# Side-chain swaps in a nanobody directed at an IrrE N-terminal-like domain

The nanobody covered a surface of short strands, two loops and adjoining helices on its target, an IrrE N-terminal-like domain-containing protein from Microbacteriaceae. All structures and binding outcomes described here were computed, not measured.

Target sequence: MTKPGGYNPFEHAERLGIQIVYRRLTTSNGLWVPDLHAIFLQPRMRAVHERSVLAHELGHACLGHRHSTPKLERQADHFAARHLIDPQHLDYVRRTSSDPNVWANEVGVTLNLLEVFLKSA

Starting nanobody: DVQLVESGGGLVQPGGSLRLSCVASGFTFSSYSMGWVRQAPGKGLEWVSEIFTRGYIFYADSVKGRFAISRDNAKNTLYLQMNRLKPEDTAVYYCARGEGQREDVGYAGQGTQVTVSS

Backbone model:
């Protein structure tokens, strides 16, 4: 991912015993299903998008969410941003570019999660 | 409280039929897609079939032509008619609430065992 010892949401799901099941979804790209201890993912996403979505669903799982509200969605985004983004790596990339799209690409997250991270700093 | 209660599983010989039912409560049933997920022994979860709020139906290739999903919104009940059952259909079958009109967390019941054996 970003650095040796960086966060890998697929390994995190494995440690929690959470099954990842690829399936076409119609309103979202991921779905946490606590009763099955499983996350359903939209197939064929680009790697940056996929890891960001999975980390978001792991946020729901780790925070014990059993439903979704705007607040709980923000908590899951915050979880994903905090786990996926290495602040030291981001600092380095920001010194070499002024384009937030370059920053997001280099740290391996969607622009949305980068913005979540920056607002919570 | 969202609740999904499956019934209708059991032991059946190859070639036989079973009808699964799932009674739902705690949400507006007609506003959500509903489906069946199964887990065979030693295997991962497989999405078997789903019926969407607008009537579109999905079937996994392994069950097309043999299984028929339906719903009765007035009774808050989801059904799965399983015909020409094979030993590879042996699994725990879970009723699952899929996506509504907005993002939501998914739900599933406790499951009902289907065993297809001679």
């Amino acid at each position: 991912m970003t650095k040796p010892g960086g966060y890998n949401p697929f390994e995190h799901a494995e440690r929690l015993g959470i099954q990842i099941v690829y399936r076409r979804l119609t309103t979202s790209n991921g779905l946490w299903v606590p009763d099955l201890h499983a996350i359903f993912l939209q197939p064929r996403m680009r790697a940056v998008h996929e890891r960001s979505v999975l980390a978001h669903e792991l946020g729901h799982a780790c925070l014990g969410h059993r439903h979704s509200t705007p607040k709980l969605e923000r908590q899951a985004d915050h979880f994903a941003a905090r786990h996926l983004i290495d602040p030291q790596h981001l600092d380095y990339v920001r010194r070499t570019s002024s384009d937030p799209n370059v920053w997001a690409n280099e740290v391996g997250v969607t622009l949305n999660l980068l913005e979540v991270f920056l607002k919570s700093a | 409280d969202v609740q999904l209660v499956e019934s209708g599983g059991g032991l059946v010989q190859p070639g036989g039929s079973l009808r699964l039912s799932c009674v739902a409560s705690g949400f507006t049933f007609s506003s959500y897609s509903m489906g069946w997920v199964r887990q065979a022994p030693g295997k991962g979860l497989e999405w078997v079939s789903e019926i969407f709020t607008r009537g579109y139906i999905f079937y996994a290739d392994s069950v097309k032509g043999r299984f028929a999903i339906s719903r009765d919104n007035a009774k808050n009940t989801l059904y799965l008619q399983m015909n020409r059952l094979k030993p590879e259909d042996t699994a725990v079958y879970y009723c699952a609430r899929g996506e509504g009109q907005r993002e939501d967390v998914g739900y599933a019941g406790q499951g009902t065992q289907v065993t297809v054996s001679s």

Residues were numbered sequentially along each chain, without an antibody scheme. At the start, the binder's CDR2 faced target Arg23 and Thr26, while its 99–108 segment ran past target Thr27, Trp32 and Arg66. Each variant carried two binder swaps and was compared with the reference, meaning the best design up to that point.

## p.Glu50Ile and p.Asp104Ser

The variant with p.Glu50Ile and p.Asp104Ser showed much poorer predicted binding, and the starting design remained the reference. Glu50 in CDR2 had formed a salt bridge with target Arg23, whereas binder Asp104 had only grazed the surface. The variant could not be placed reliably, but losing the negative charge beside that arginine was a plausible cause.

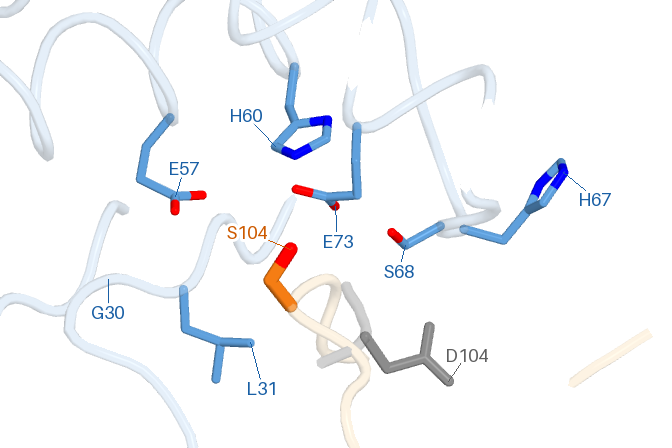
Close-up of p.Asp104Ser laid onto the reference pose, with the old side chain gray, the new one orange and target residues, including Leu31, His67 and Ser68, blue. Only one of the repeated predictions is pictured each time, with dashes for its possible hydrogen bonds; the text counts only contacts that most of the models share.

## p.Phe52Tyr and p.Tyr56Asp

Together, p.Phe52Tyr and p.Tyr56Asp in CDR2 amounted to a predicted gain for binding, and both were carried forward. Tyr52 kept the ring contact with target Thr26 and added a hydrogen bond to the target Arg24 backbone. Binder position 56 made no lasting contact before or after. The added hydroxyl offered the more visible explanation, although the swaps were not separated.

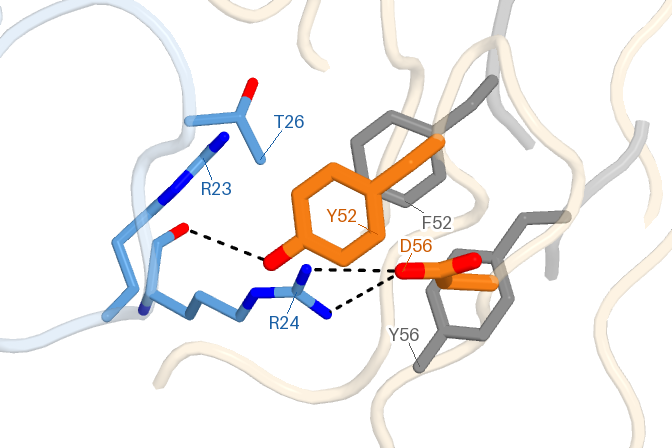
The p.Phe52Tyr and p.Tyr56Asp swaps with target Arg23, Arg24 and Thr26.

## p.Ser33Asn and p.Asp104His

As a result of p.Ser33Asn and p.Asp104His, modelled affinity was gained, and this variant became the reference. Binder Asp104 had hydrogen-bonded to target His56 and His60 but lay near the like charges of Glu57 and Glu73. Histidine kept the backbone pairing with target Trp32, nestled against His56 and both glutamates, and hydrogen-bonded to Glu57 and the Gly30 backbone. Relief of repulsion probably contributed. In CDR1, position 33 exchanged a glancing contact with target Arg23 for one with Thr26.

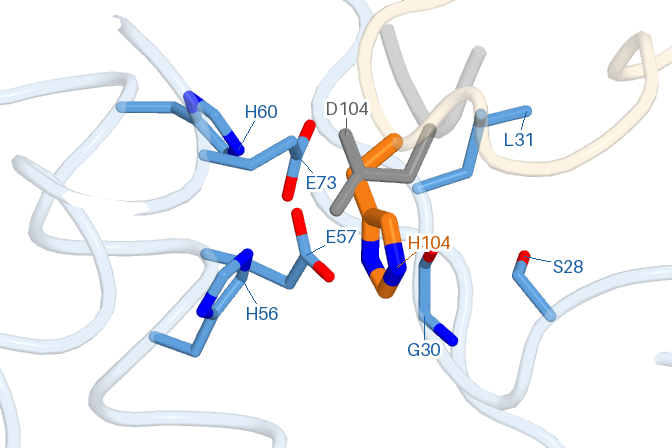
The p.Asp104His swap with target Gly30, His56, Glu57, His60 and Glu73.

## p.Tyr52Trp and p.Val105His

With p.Tyr52Trp and p.Val105His, the computed interaction suffered greatly, and neither was kept. Binder Tyr52 had rested on target Thr26, and binder Val105 had sat among target Trp32, Pro34, His60 and the Arg66–Ser68 loop. No dependable complex emerged, so crowding by the larger rings remained a conjecture.

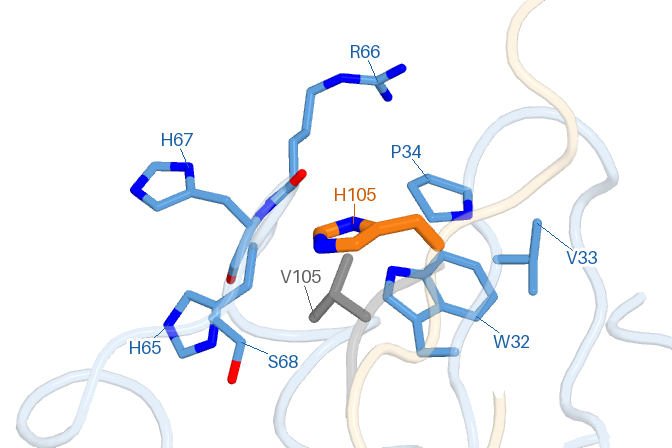
The p.Val105His swap laid onto the reference pose, with target Trp32, Pro34, Arg66 and His67.

## p.Gly100Ser and p.His104Lys

The pairing of p.Gly100Ser and p.His104Lys hurt predicted binding severely and was discarded. Binder position 100 lost its backbone hydrogen bond to target Thr27. Lys104 touched target Ser68 and Glu73 but lacked histidine's bonds to Gly30, Trp32 and Glu57. A positive charge alone appeared insufficient for this acidic site, though the serine may have shared the blame.

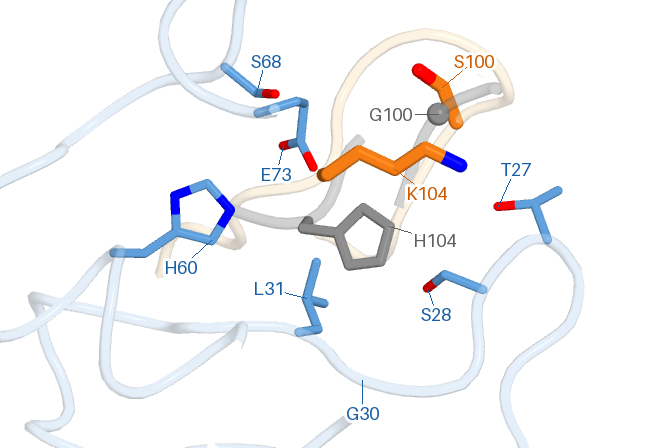
The p.His104Lys and p.Gly100Ser swaps with target Thr27, Gly30, Ser68 and Glu73.

## p.Gly100Asn and p.Tyr107Gln

Introducing p.Gly100Asn and p.Tyr107Gln gave looser predicted binding, so the reference stood. Gln107 preserved tyrosine's hydrogen bond to the target Arg66 backbone, but Asn100 lost the backbone bond to target Thr27, as serine had. Glycine may have allowed a backbone conformation that residues with side chains adopt less easily.

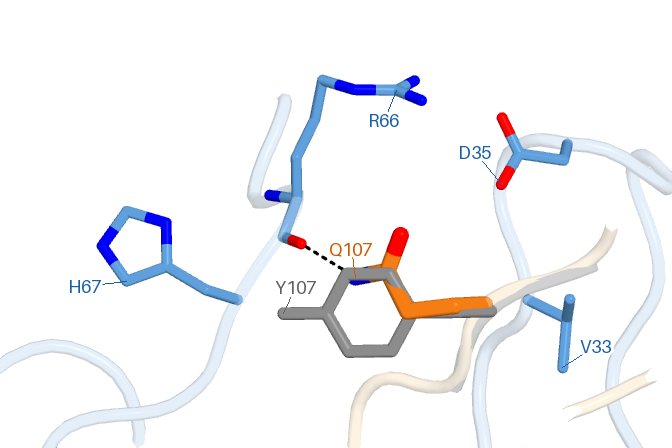
The p.Tyr107Gln swap with target Val33, Asp35, Arg66 and His67.

## p.Glu50Asp and p.Val105Tyr

The variant with p.Glu50Asp and p.Val105Tyr showed poorer modelled binding and was set aside. Asp50 retained the salt bridge to target Arg23. Tyr105 lay along the target Arg66–Ser68 loop and bonded to the His67 backbone, but gave up valine's contacts with Trp32, Pro34 and His60. The ring was probably too large for the recess that valine had filled.

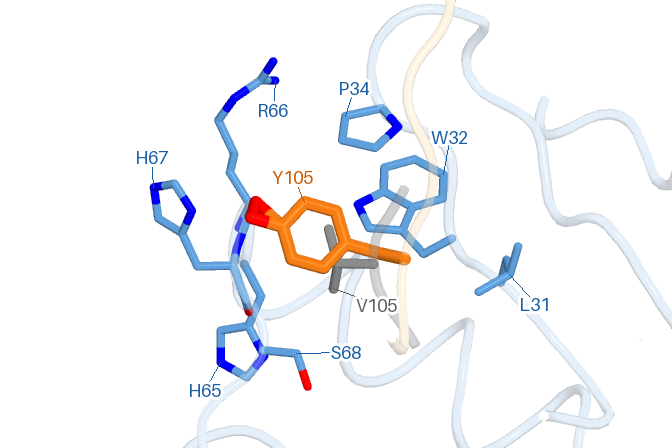
The p.Val105Tyr swap with target Trp32, Pro34, Arg66, His67 and Ser68.

## p.Gly100Glu and p.Val105Thr

Together, p.Gly100Glu and p.Val105Thr were a large loss for predicted binding and were dropped. The binder's placement became uncertain. Threonine resembles valine in size but would bring a hydroxyl toward the nonpolar rings of target Trp32 and Pro34, while glutamate replaced the glycine bonded to target Thr27. Either change could have been responsible.

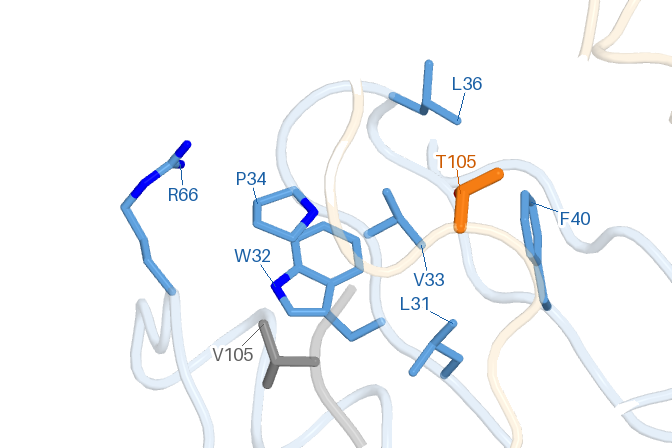
The p.Val105Thr swap laid onto the reference pose, with target Trp32, Pro34 and Arg66.

## p.Glu50Trp and p.Gly100His

As a result of p.Glu50Trp and p.Gly100His, much of the expected affinity was lost, and the reference was unchanged. No trustworthy arrangement was obtained. Bulky rings had replaced both the acid paired with target Arg23 and the glycine bonded to target Thr27, plausibly disturbing separate anchors at once.

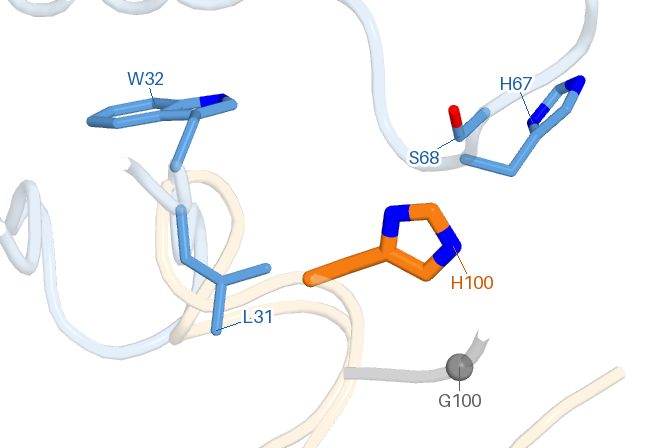
The p.Gly100His swap laid onto the reference pose, with target Leu31, Trp32, His67 and Ser68.

## p.Tyr52Trp and p.Glu103Leu

With p.Tyr52Trp and p.Glu103Leu, the modelled interaction suffered heavily, and both were rejected. The old side chains had touched target Thr26 and Ser68, respectively; the new ones could not be located with confidence. A second setback involving Trp52 suggested limited room there, although that swap was never tested alone.

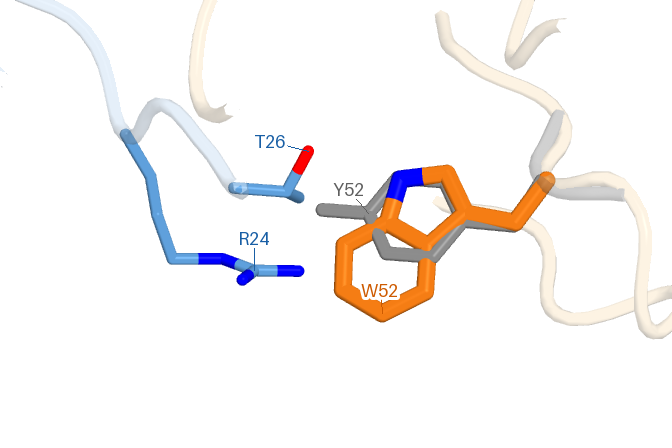
The p.Tyr52Trp swap laid onto the reference pose, with target Arg24 and Thr26.

## p.Glu50Ala and p.Tyr52Thr

Combining p.Glu50Ala and p.Tyr52Thr hurt computed binding badly, and neither was retained. The variant had no well-defined binding mode. These smaller residues presumably deprived CDR2 of both its charge pairing with target Arg23 and its aromatic contact with target Thr26.

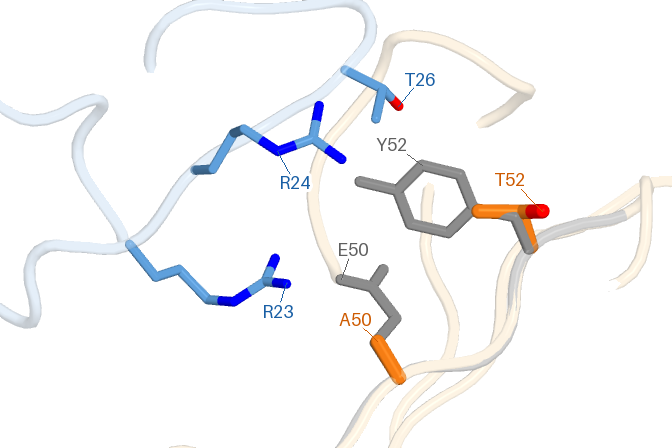
The p.Tyr52Thr and p.Glu50Ala swaps laid onto the reference pose, with target Arg23, Arg24 and Thr26.

## p.Gly106Phe and p.Tyr107Gln

Introducing p.Gly106Phe and p.Tyr107Gln gave far looser predicted binding, leaving the reference in place. Binder Gly106 had paired backbone to backbone with target Trp32, and binder Tyr107 had bonded to the target Arg66 backbone. The new geometry was unresolved. Because glutamine had earlier preserved the latter bond, suspicion fell mainly on the phenyl ring beside the target strand.

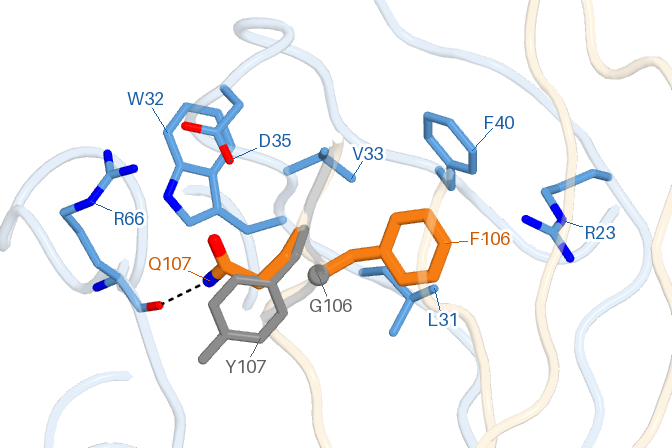
The p.Gly106Phe and p.Tyr107Gln swaps with target Leu31, Trp32, Val33 and Arg66.

## p.Glu50Asp and p.Arg102Gly

The variant with p.Glu50Asp and p.Arg102Gly showed better predicted binding and became the reference. The shorter acid kept the salt bridge to target Arg23, while binder Asn33 gained a hydrogen bond to target Thr26 and binder Phe58 met target Arg24. Both contacts had also appeared in the earlier Asp50 variant, hinting that aspartate favored a closer fit and that Tyr105 had caused that setback. Binder position 102 only skimmed the target before and after, though glycine may have eased the local backbone.

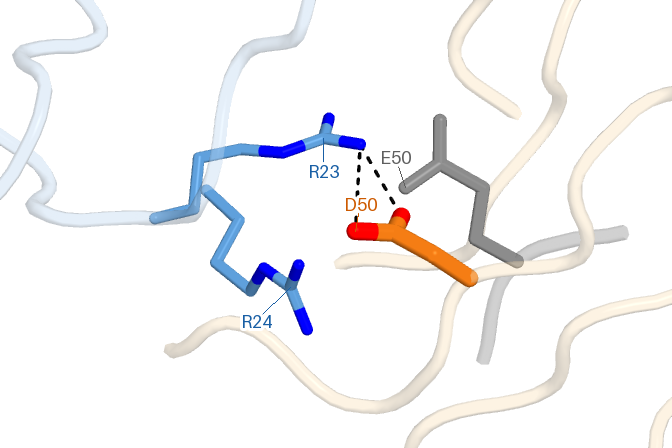
The p.Glu50Asp swap with target Arg23 and Arg24.

## p.Gly102Pro and p.Val105Glu

Together, p.Gly102Pro and p.Val105Glu represented a major loss for modelled binding and were not adopted. No reliable complex was available to inspect. Proline would restrict a flexible position that had made little contact, and glutamate would put a charge where valine had lain against target Trp32 and Pro34.

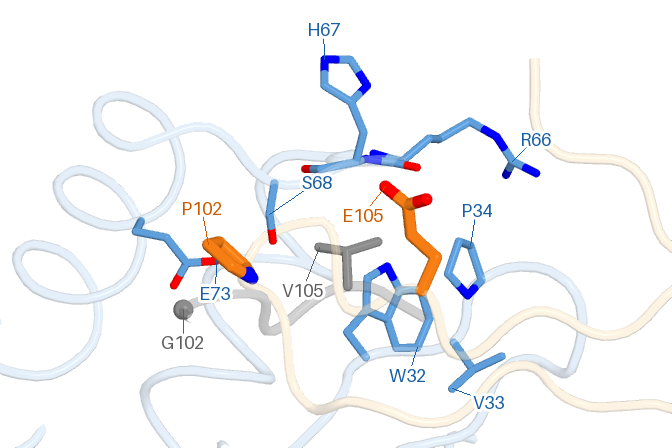
The p.Val105Glu and p.Gly102Pro swaps laid onto the reference pose, with target Trp32, Pro34, Arg66 and Glu73.

## p.His104Val and p.Gly106Ile

As a result of p.His104Val and p.Gly106Ile, computed affinity fell sharply, and the reference was retained. Both positions still paired with the target Trp32 backbone, and isoleucine added contacts with target Leu31 and Val33. Valine, however, lacked histidine's bonds to target Gly30 and Glu57, and binder Gly100 lost its bond to target Thr27. Extra nonpolar contact apparently could not replace this polar network.

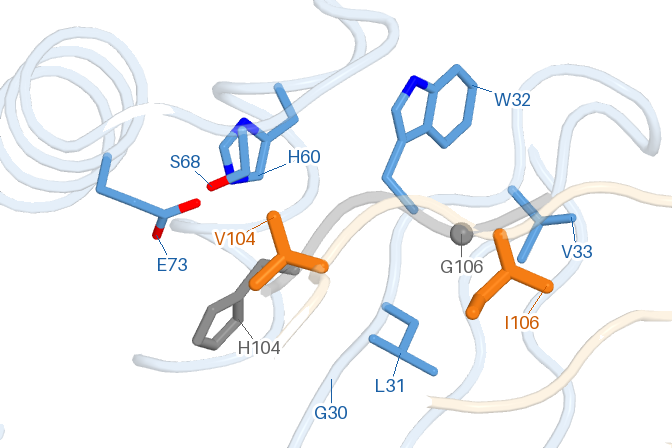
The p.His104Val and p.Gly106Ile swaps with target Leu31, Trp32, Val33, His60 and Glu73.

## p.His104Phe and p.Gly106Asp

With p.His104Phe and p.Gly106Asp, the predicted interaction suffered severely, and the variant was discarded. Backbone pairing with target Trp32 survived at both positions. Phenylalanine touched target Ser28 and Glu73 but made no bond to Gly30 or Glu57, and binder Gly100 and Gln101 lost their hold on target Thr27. Histidine's ring nitrogens therefore seemed important, though Asp106 could also have contributed.

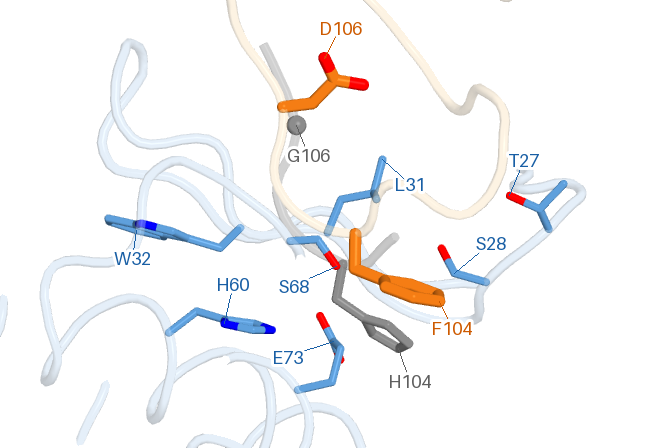
The p.His104Phe and p.Gly106Asp swaps with target Thr27, Ser28, Trp32 and Glu73.

## p.Asp50Leu and p.Phe58Met

The CDR2 swaps p.Asp50Leu and p.Phe58Met greatly hurt expected binding and were dropped. The binder found no convincing position. Leucine is roughly aspartate's shape but cannot form a salt bridge with target Arg23, which again pointed to charge. Losing the phenyl ring against target Arg24 may have added to the cost.

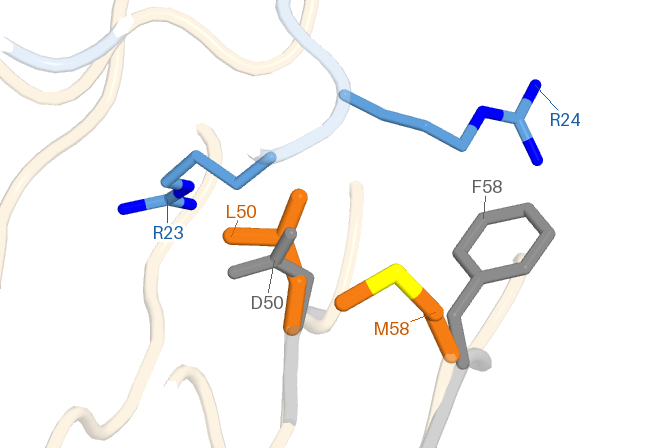
The p.Phe58Met and p.Asp50Leu swaps laid onto the reference pose, with target Arg23 and Arg24.

## p.Val105Trp and p.Tyr107Trp

Introducing p.Val105Trp and p.Tyr107Trp gave much looser modelled binding, and neither was kept. Trp105 reached target His65 and bonded to the His67 backbone but left Pro34, while binder Trp107 leaned on target Arg66, which tyrosine had only brushed in this reference. Binder His104 lost its bond to target Gly30, suggesting that the added bulk disturbed the neighboring fit.

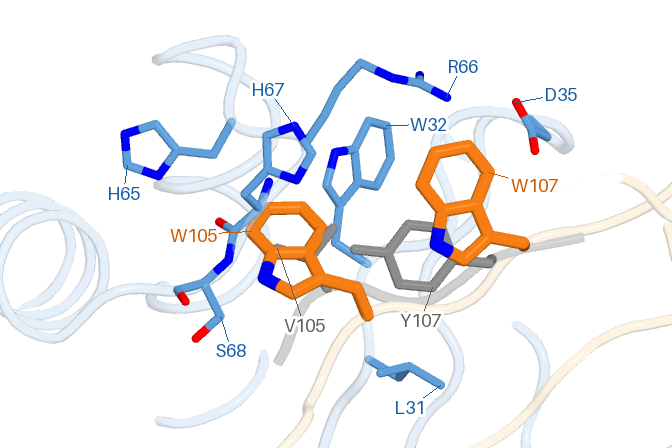
The p.Val105Trp and p.Tyr107Trp swaps with target Trp32, His65, Arg66 and His67.

## The resulting design and what the predictions favored

The best design combined p.Ser33Asn, p.Glu50Asp, p.Phe52Tyr, p.Tyr56Asp, p.Arg102Gly and p.Asp104His. Its predicted binding was far better than that of the starting nanobody, and its interface was modelled with confidence.

Final nanobody: DVQLVESGGGLVQPGGSLRLSCVASGFTFSSYNMGWVRQAPGKGLEWVSDIYTRGDIFYADSVKGRFAISRDNAKNTLYLQMNRLKPEDTAVYYCARGEGQGEHVGYAGQGTQVTVSS

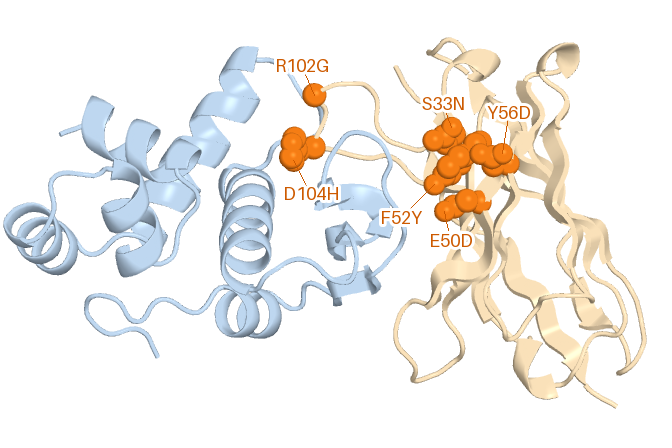
The whole final complex, with the target pale blue, the binder pale orange and side chains that differ from the start as orange spheres.

Because swaps came in pairs, preferences at single positions remained inferences. Around target Arg23–Thr26, the predictions favored an acid at binder position 50, tyrosine at 52 and phenylalanine at 58, supported by binder Asn33. Binder Glu99 gripped the target Thr26–Ser28 backbone, and the binder's Leu45, Trp47, Tyr94 and Ala108 supplied further contact, although none of these five was varied.

Along target Trp32, the predictions favored histidine at binder position 104 to bond with target Gly30 and Glu57, a compact nonpolar valine at 105, and glycines at 100, 102 and 106. They disfavored variants that removed the charge at 50, placed tryptophan at 52, replaced His104, put a bulky or polar residue at 105, or added a side chain at 100 or 106.